Side-chain replacements in a minibinder for an archaeal prefoldin subunit

The target was prefoldin subunit alpha from a Nitrososphaerales archaeon, possibly just one domain of the protein.

Target sequence: MSDQERIQSLAMELRMLEGYFGEINTRESLLARAIVESRAALEAIRSFPSNETSDVLVPIGGGVFIEVSAKPPDKLLVSIGADVMIEKTKDGAVSFLEERIKELENAISNLEGQKAELAKRIESNRAIISSILEKQKKTQ

The site ran mainly along two helical stretches of the target, with a short strand at one end. The binder had 67 residues, forming two helices joined by a loop.

Starting binder: REELRRAIAQLDEAIENLTDALDEFVEDLVNNPGGSPETRRELRQDVSDAFEDVDEAIDEVLEALAQ

Co-folded model of the target and the binder:
């Protein structure tokens, strides 16, 4: 197999691996946004006054809000996917969100580990290409 | 030469399968937070298996280059 055929094949593999690296980044961004949303919900739940009515701004779309007087709720409705909502106590909703954040963080950690391994493969691939090119310069 | 071309095609297929598995897992995790633990475990295993297939395909490309 010629050195030029080797370089071409390694370059193709490199492009494929770099594209894959980018795909992992995209999925990490989705997971990170879900974490931000879950933490914001968690803080909102913990900050709600426990024994007094408060004024809350409710978005109705298009950047428009209405002001609503809200009593402290006994139960919260939590969406669990597939258009299903369940009732949870405040403590139940907190536990649900904490477990969700933990799962999302574990998924990101696994993807970071895979990115680290992929980066090693990409760098090894580049080093091989560079080595073949240096060899060609010496024979000329 | 035939082995190298086959190995690269197999790597391309393995990456596509991994991308699909990753999409299903992330979709379930993000959009189905109360979903079945059994389904979540299966999707996670599918991703893990697909990563292993990609690693094996990369190694086969390197082996074909060494011939």
């Amino acid at each position: 197999m010629s050195d030029q055929e080797r370089i071409q094949s390694l370059a193709m593999e490199l492009r494929m691996l770099e594209g894959y690296f980018g795909e992992i980044n995209t999925r990490e961004s989705l997971l990170a946004r879900a974490i931000v949303e879950s933490r914001a919900a968690l803080e909102a739940i913990r900050s709600f006054p426990s024994n007094e009515t408060s004024d809350v701004l409710v978005p109705i779309g298009g950047g428009v809000f209405i002001e609503v007087s809200a009593k402290p709720p006994d139960k919260l409705l939590v969406s669990i996917g597939a258009d299903v909502m369940i009732e949870k106590t405040k403590d139940g909703a907190v536990s649900f969100l904490e477990e969700r954040i933990k799962e999302l963080e574990n998924a990101i950690s696994n993807l970071e580990g895979q990115k680290a391994e992929l980066a090693k493969r990409i760098e090894s691939n580049r080093a091989i290409i560079s080595s073949i090119l240096e060899k060609q310069k010496k024979t000329q | 030469r035939e082995e190298l071309r086959r190995a690269i095609a197999q790597l391309d297929e393995a990456i596509e399968n991994l991308t699909d598995a990753l999409d299903e897992f992330v979709e379930d995790l993000v959009n189905n937070p109360g979903g079945s633990p059994e389904t979540r475990r299966e999707l996670r295993q599918d991703v893990s298996d697909a990563f292993e297939d990609v690693d094996e395909a990369i190694d086969e490309v390197l082996e074909a280059l060494a011939q």

All structures and binding outcomes here were computed predictions, with no laboratory measurements behind them. Each variant was built from, and compared with, the incumbent, the best design so far. Replacements always refer to the binder.

1. I58L altered a second-helix residue that lay against target L17 and R121. The predicted effect on binding was a severe impairment. The variant could not be placed reliably on the target, and the starting design stayed. The contacts did not explain why merely moving a side-chain branch mattered so much.

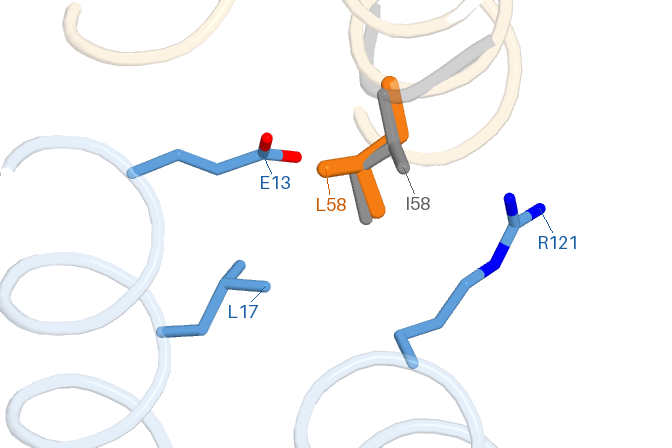
I58L near target E13, L17 and R121, with the variant overlaid on the earlier pose, the old side chain gray, the new one orange and target residues blue. The close-ups each come from a single predicted structure, whose polar contacts are dashed; the text counts only contacts that most of the models share.

2. Consider T19L, in the first helix, where threonine only grazed target R27. Predicted affinity rose, and this variant became the incumbent. Leucine rested against target E23, while binder V54 gained contact with target Y20. A side chain that reached farther than threonine may have helped close this edge of the interface.

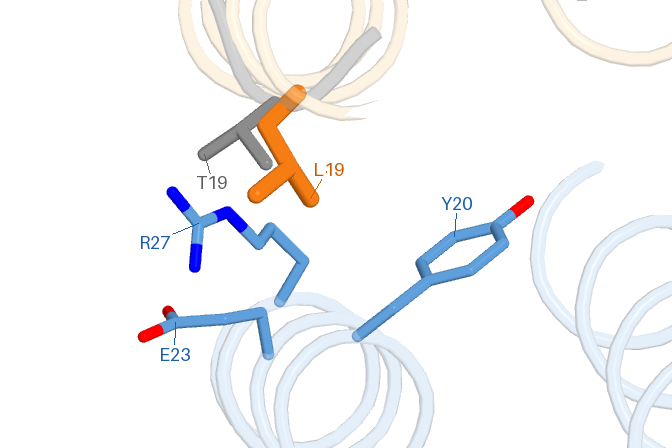
T19L with target Y20, E23 and R27.

3. I58D put an acid in place of the isoleucine touching target L17 and R121. It appeared favorable to modelled binding and was kept. Aspartate retained both contacts and formed a salt bridge with R121, which plausibly outweighed its closeness to the like-charged target E13.

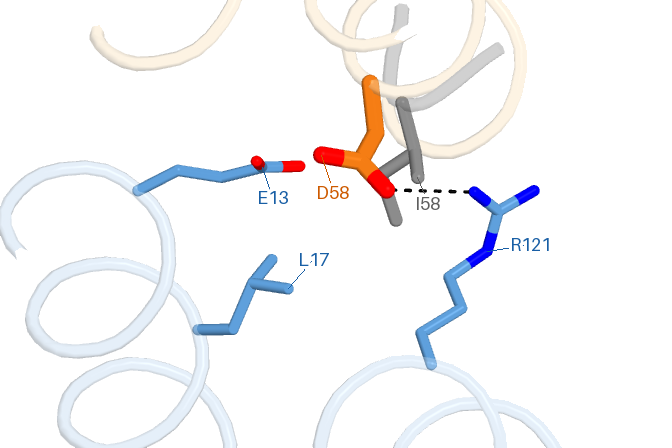
I58D with target E13, L17 and R121.

4. V26E+V30D+F51N changed three residues. In the first helix, V26 touched target R27, L30 and L31, and V30 made a backbone hydrogen bond to target R100. In the second, F51 met target Y20, I24, L111 and Q114. The prediction was a large impairment, so the incumbent stood. The binder moved to a different pose, with E26 at target Q8, D30 at Q4, and N51 at R126, I129 and S130. Losing three nonpolar side chains probably undermined the original fit.

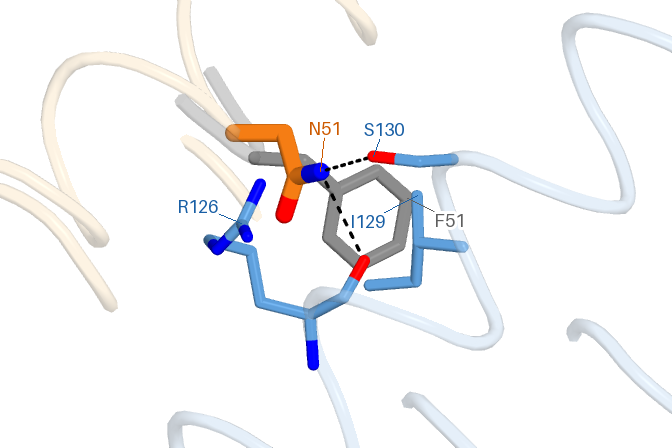
F51N with target R126, I129 and S130, the old binder overlaid on the new pose.

5. Take I15M, at a first-helix isoleucine lying against target M16 and Y20. Computed affinity fell, and the variant was dropped. Methionine kept only Y20, and binder L18, F51 and V54 all lost contact with that ring. The more rigid, branched isoleucine may have organized this cluster better.

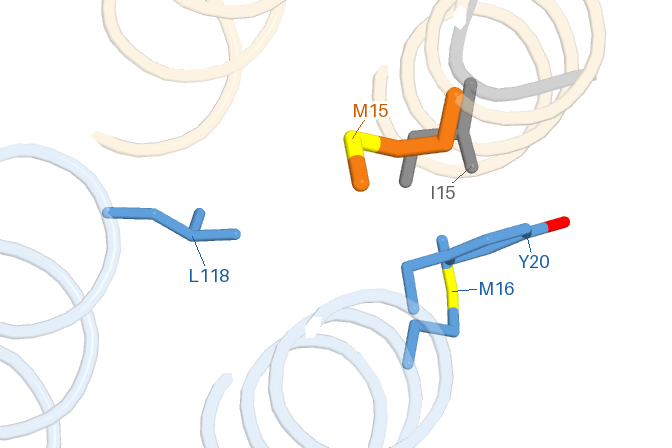
I15M with target M16, Y20 and L118.

6. D58K reversed the charge of the residue that touched target L17 and paired with R121. It seemed unfavorable to predicted binding, and aspartate stayed. Lysine still touched both, but the salt bridge disappeared, as did the one from binder D55 to R121. Positive charge probably suited the arginine's surroundings poorly.

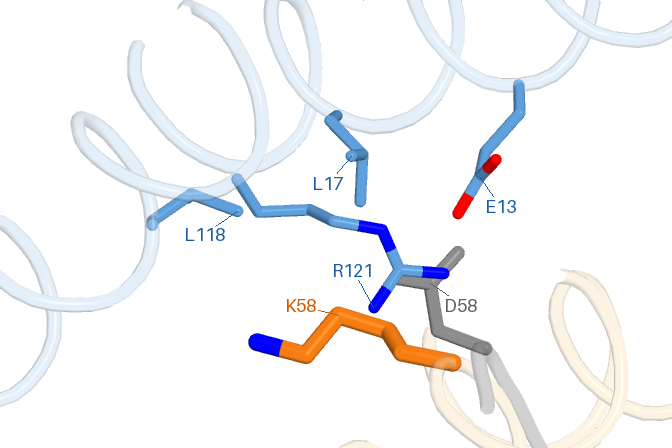
D58K with target E13, L17, L118 and R121.

7. L19E+D23W+F51L replaced the leucine beside target E23, the aspartate paired with target R27, and the phenylalanine against target Y20, I24, L111 and Q114. The computed result was a major impairment. No dependable binding arrangement emerged, and nothing was kept. An acid facing E23, a missing salt bridge or a smaller nonpolar surface could each have contributed.

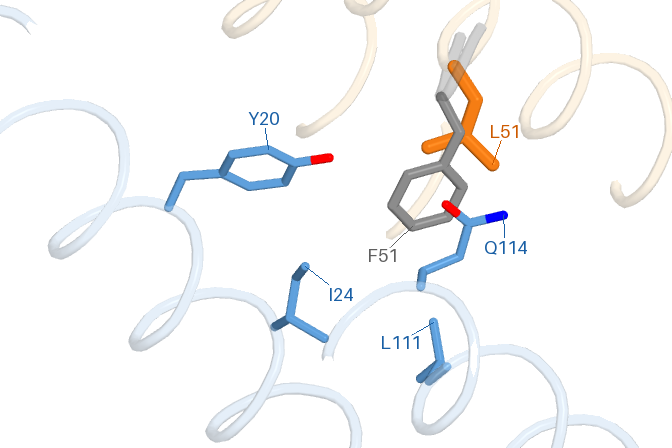
F51L near target Y20, I24, L111 and Q114, with the variant overlaid on the earlier pose.

8. Consider L19Y+P33F+D59W. L19 touched target E23, the loop residue P33 nestled against target I80, F96 and R100, and D59 formed a salt bridge with target R121. Predicted affinity dropped sharply, leaving the incumbent in place. The variant's position on the target was uncertain. Three bulky rings may have crowded the interface, or the loop may have needed proline's rigidity.

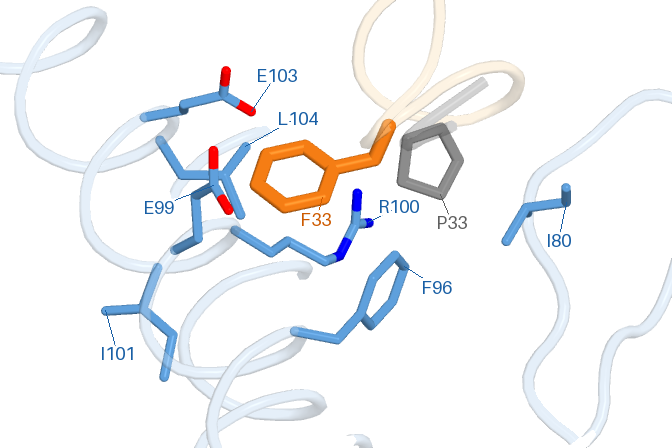
P33F near target I80, F96, E99, R100, I101, E103 and L104, with the variant overlaid on the earlier pose.

9. I8L+L18H+S48D involved both helices. I8 touched target M12 and M16, L18 touched target Y20, and S48 had no consistent partner. The combination appeared favorable to predicted binding and became the incumbent. H18 hydrogen-bonded to target Y20 and Q114 and lay against I24, while D48 hydrogen-bonded to target N110 and Q114. L8 made only glancing contacts. The new polar network was a plausible cause, though no replacement was tested alone.

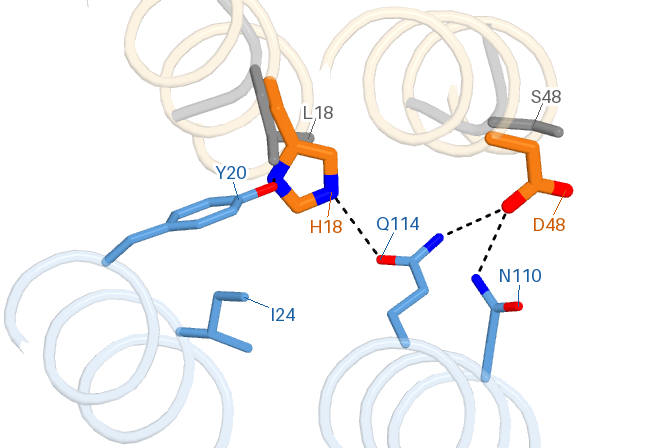
L18H+S48D with target Y20, I24, N110 and Q114.

10. V26K+V47L+L62Q altered the valine against target R27, L30 and L31, plus two second-helix residues. V47 brushed target N110 and Q114, and L62 brushed target L10, E13 and R121. The forecast was a severe impairment, and the variant was discarded. It found no trustworthy placement. Lysine beside an arginine and two leucines was a likely mismatch, although the other replacements could have shared the blame.

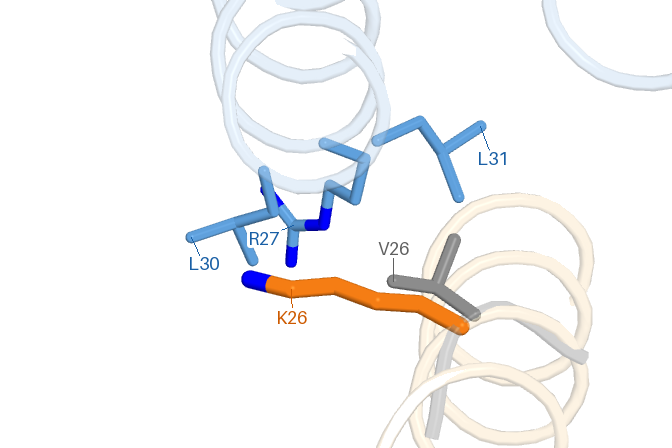
V26K near target R27, L30 and L31, with the variant overlaid on the earlier pose.

11. Take L19N, where leucine now touched target Y20 and E23. Modelled affinity was essentially unchanged, so leucine stayed. Asparagine lost Y20 but kept E23. The earlier gain over threonine may therefore have reflected reach or shape more than hydrophobicity.

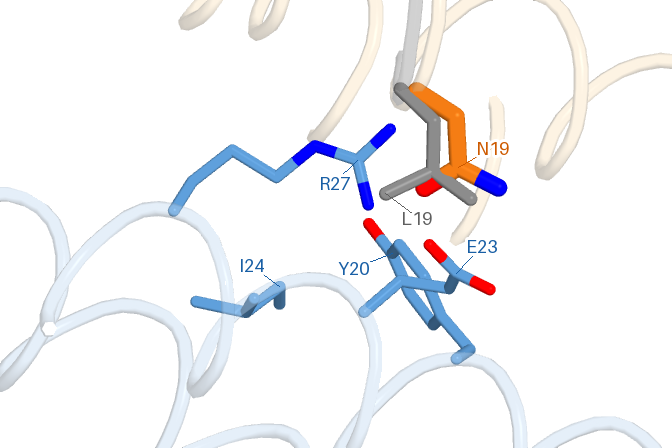
L19N with target Y20, E23, I24 and R27.

12. D55H replaced a second-helix aspartate that formed a salt bridge with target R121 but sat close to the like-charged target E117. It seemed inconsequential for predicted binding and was not adopted. Histidine lay against R121 and hydrogen-bonded to it. Relief from repulsion may have offset the lost salt bridge.

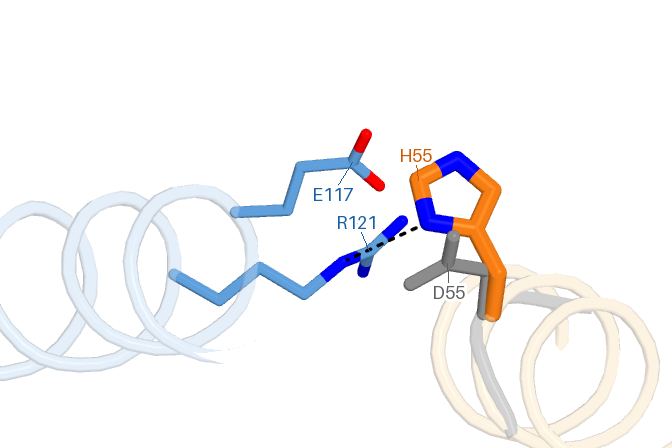
D55H with target E117 and R121.

13. I15L+D48T+D59E changed a contact with target Y20, hydrogen bonds to target N110 and Q114, and a salt bridge with target R121, respectively. The predicted effect was an impairment, and the incumbent held. L15 reached target M16 and L17 as well as Y20, but neither T48 nor E59 kept a lasting partner. The polar losses probably outweighed the added nonpolar contact.

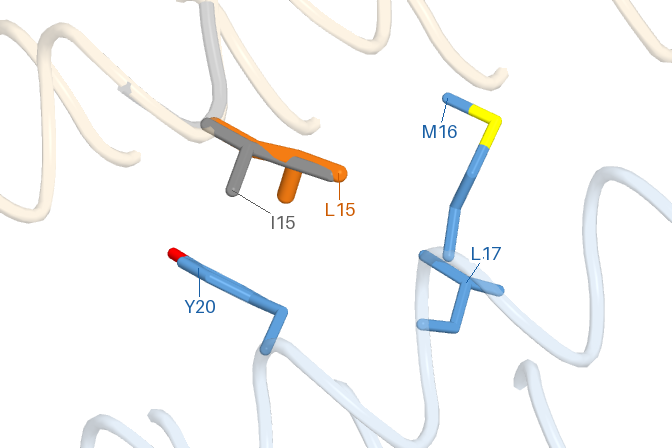
I15L with target M16, L17 and Y20.

14. Consider N32E, at a loop residue that only skimmed target I80 and G81. Computed affinity stayed about level, and asparagine was retained. Glutamate skimmed the same residues and target A82, apparently finding no partner for its charge.

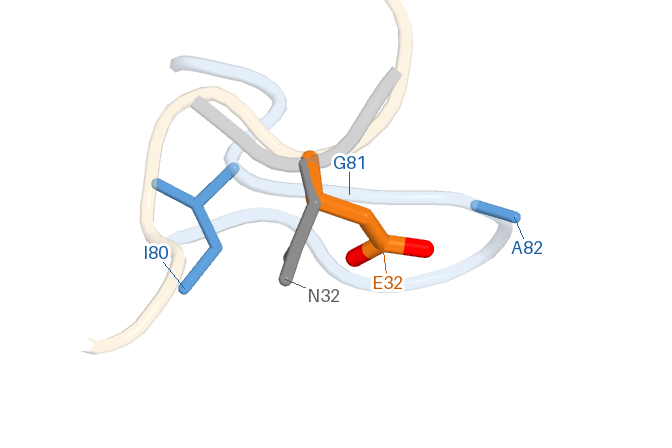
N32E with target I80, G81 and A82.

15. L19F+L22D+R40V altered L19, against target Y20 and E23; L22, against target R27 and L111; and R40, paired with target E103 from the second helix. The set appeared strongly unfavorable to predicted binding and was dropped. F19 kept only E23, D22 gained a salt bridge with R27 but lost L111, and V40 made no stable contact. The new ion pair probably could not repay the lost nonpolar contact and the broken E103 pairing.

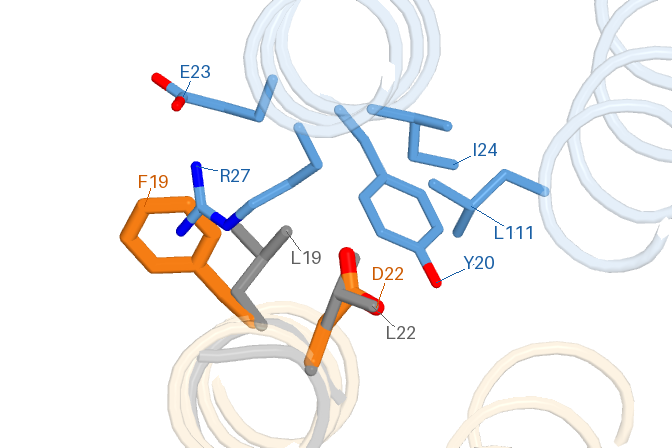
L19F+L22D with target Y20, E23, I24, R27 and L111.

16. D55Y put an aromatic ring in place of the aspartate paired with target R121 and near target E117. The prediction was a wash, so aspartate stayed. Like histidine, tyrosine rested against R121 and hydrogen-bonded to it, suggesting that a polar ring could stand in for charge here.

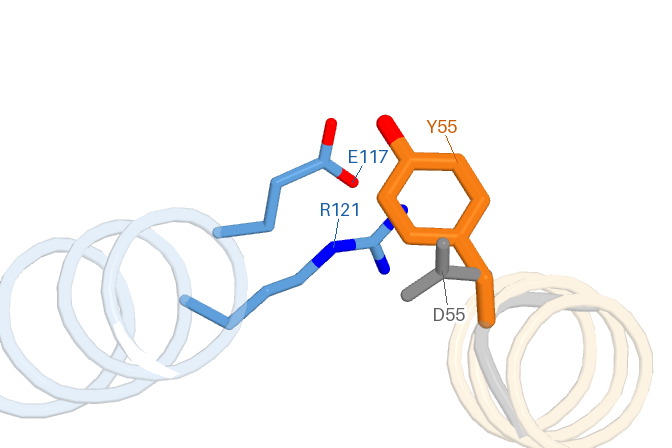
D55Y with target E117 and R121.

The best design overall was variant 9, carrying I8L+L18H+T19L+S48D+I58D. It was predicted to bind far better than the starting design, with a confidently modelled interface.

Final binder: REELRRALAQLDEAIENHLDALDEFVEDLVNNPGGSPETRRELRQDVDDAFEDVDEADDEVLEALAQ

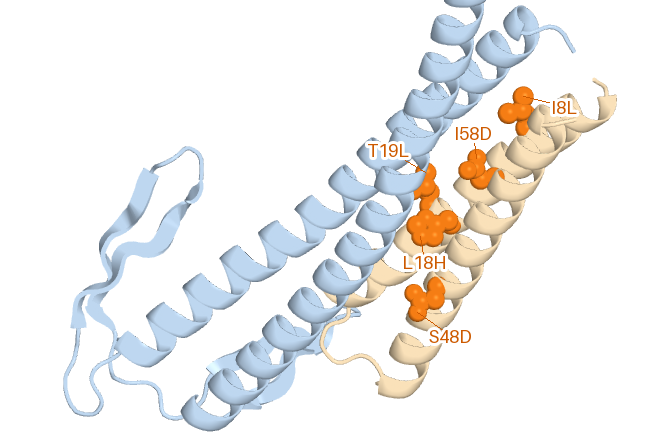
The final complex, with the target pale blue, the binder pale orange and side chains that differ from the start as orange spheres.

For this target, the predictions favored a nonpolar strip supported by well-placed polar groups. The strip included binder I15 against target Y20, L22 against R27 and L111, V26 against R27, L30 and L31, and F51 against Q114 and E117. Binder P33 sat against target I80, F96 and R100. Apart from position 15, this evidence came from combined replacements.

The favored polar groups were binder H18 and D48, introduced together around target Q114, and aspartate at 58 facing target R121. Binder D23, R40 and D59 kept salt bridges with target R27, E103 and R121, respectively. Position 19 accepted leucine or asparagine over threonine, 55 accepted an acid or a polar ring, and 32 tolerated glutamate.

The predictions argued against leucine or lysine at 58 and methionine at 15. They also disfavored combinations that put charges at 22 or 26, shrank F51, added several bulky rings at once, or gave up established polar contacts.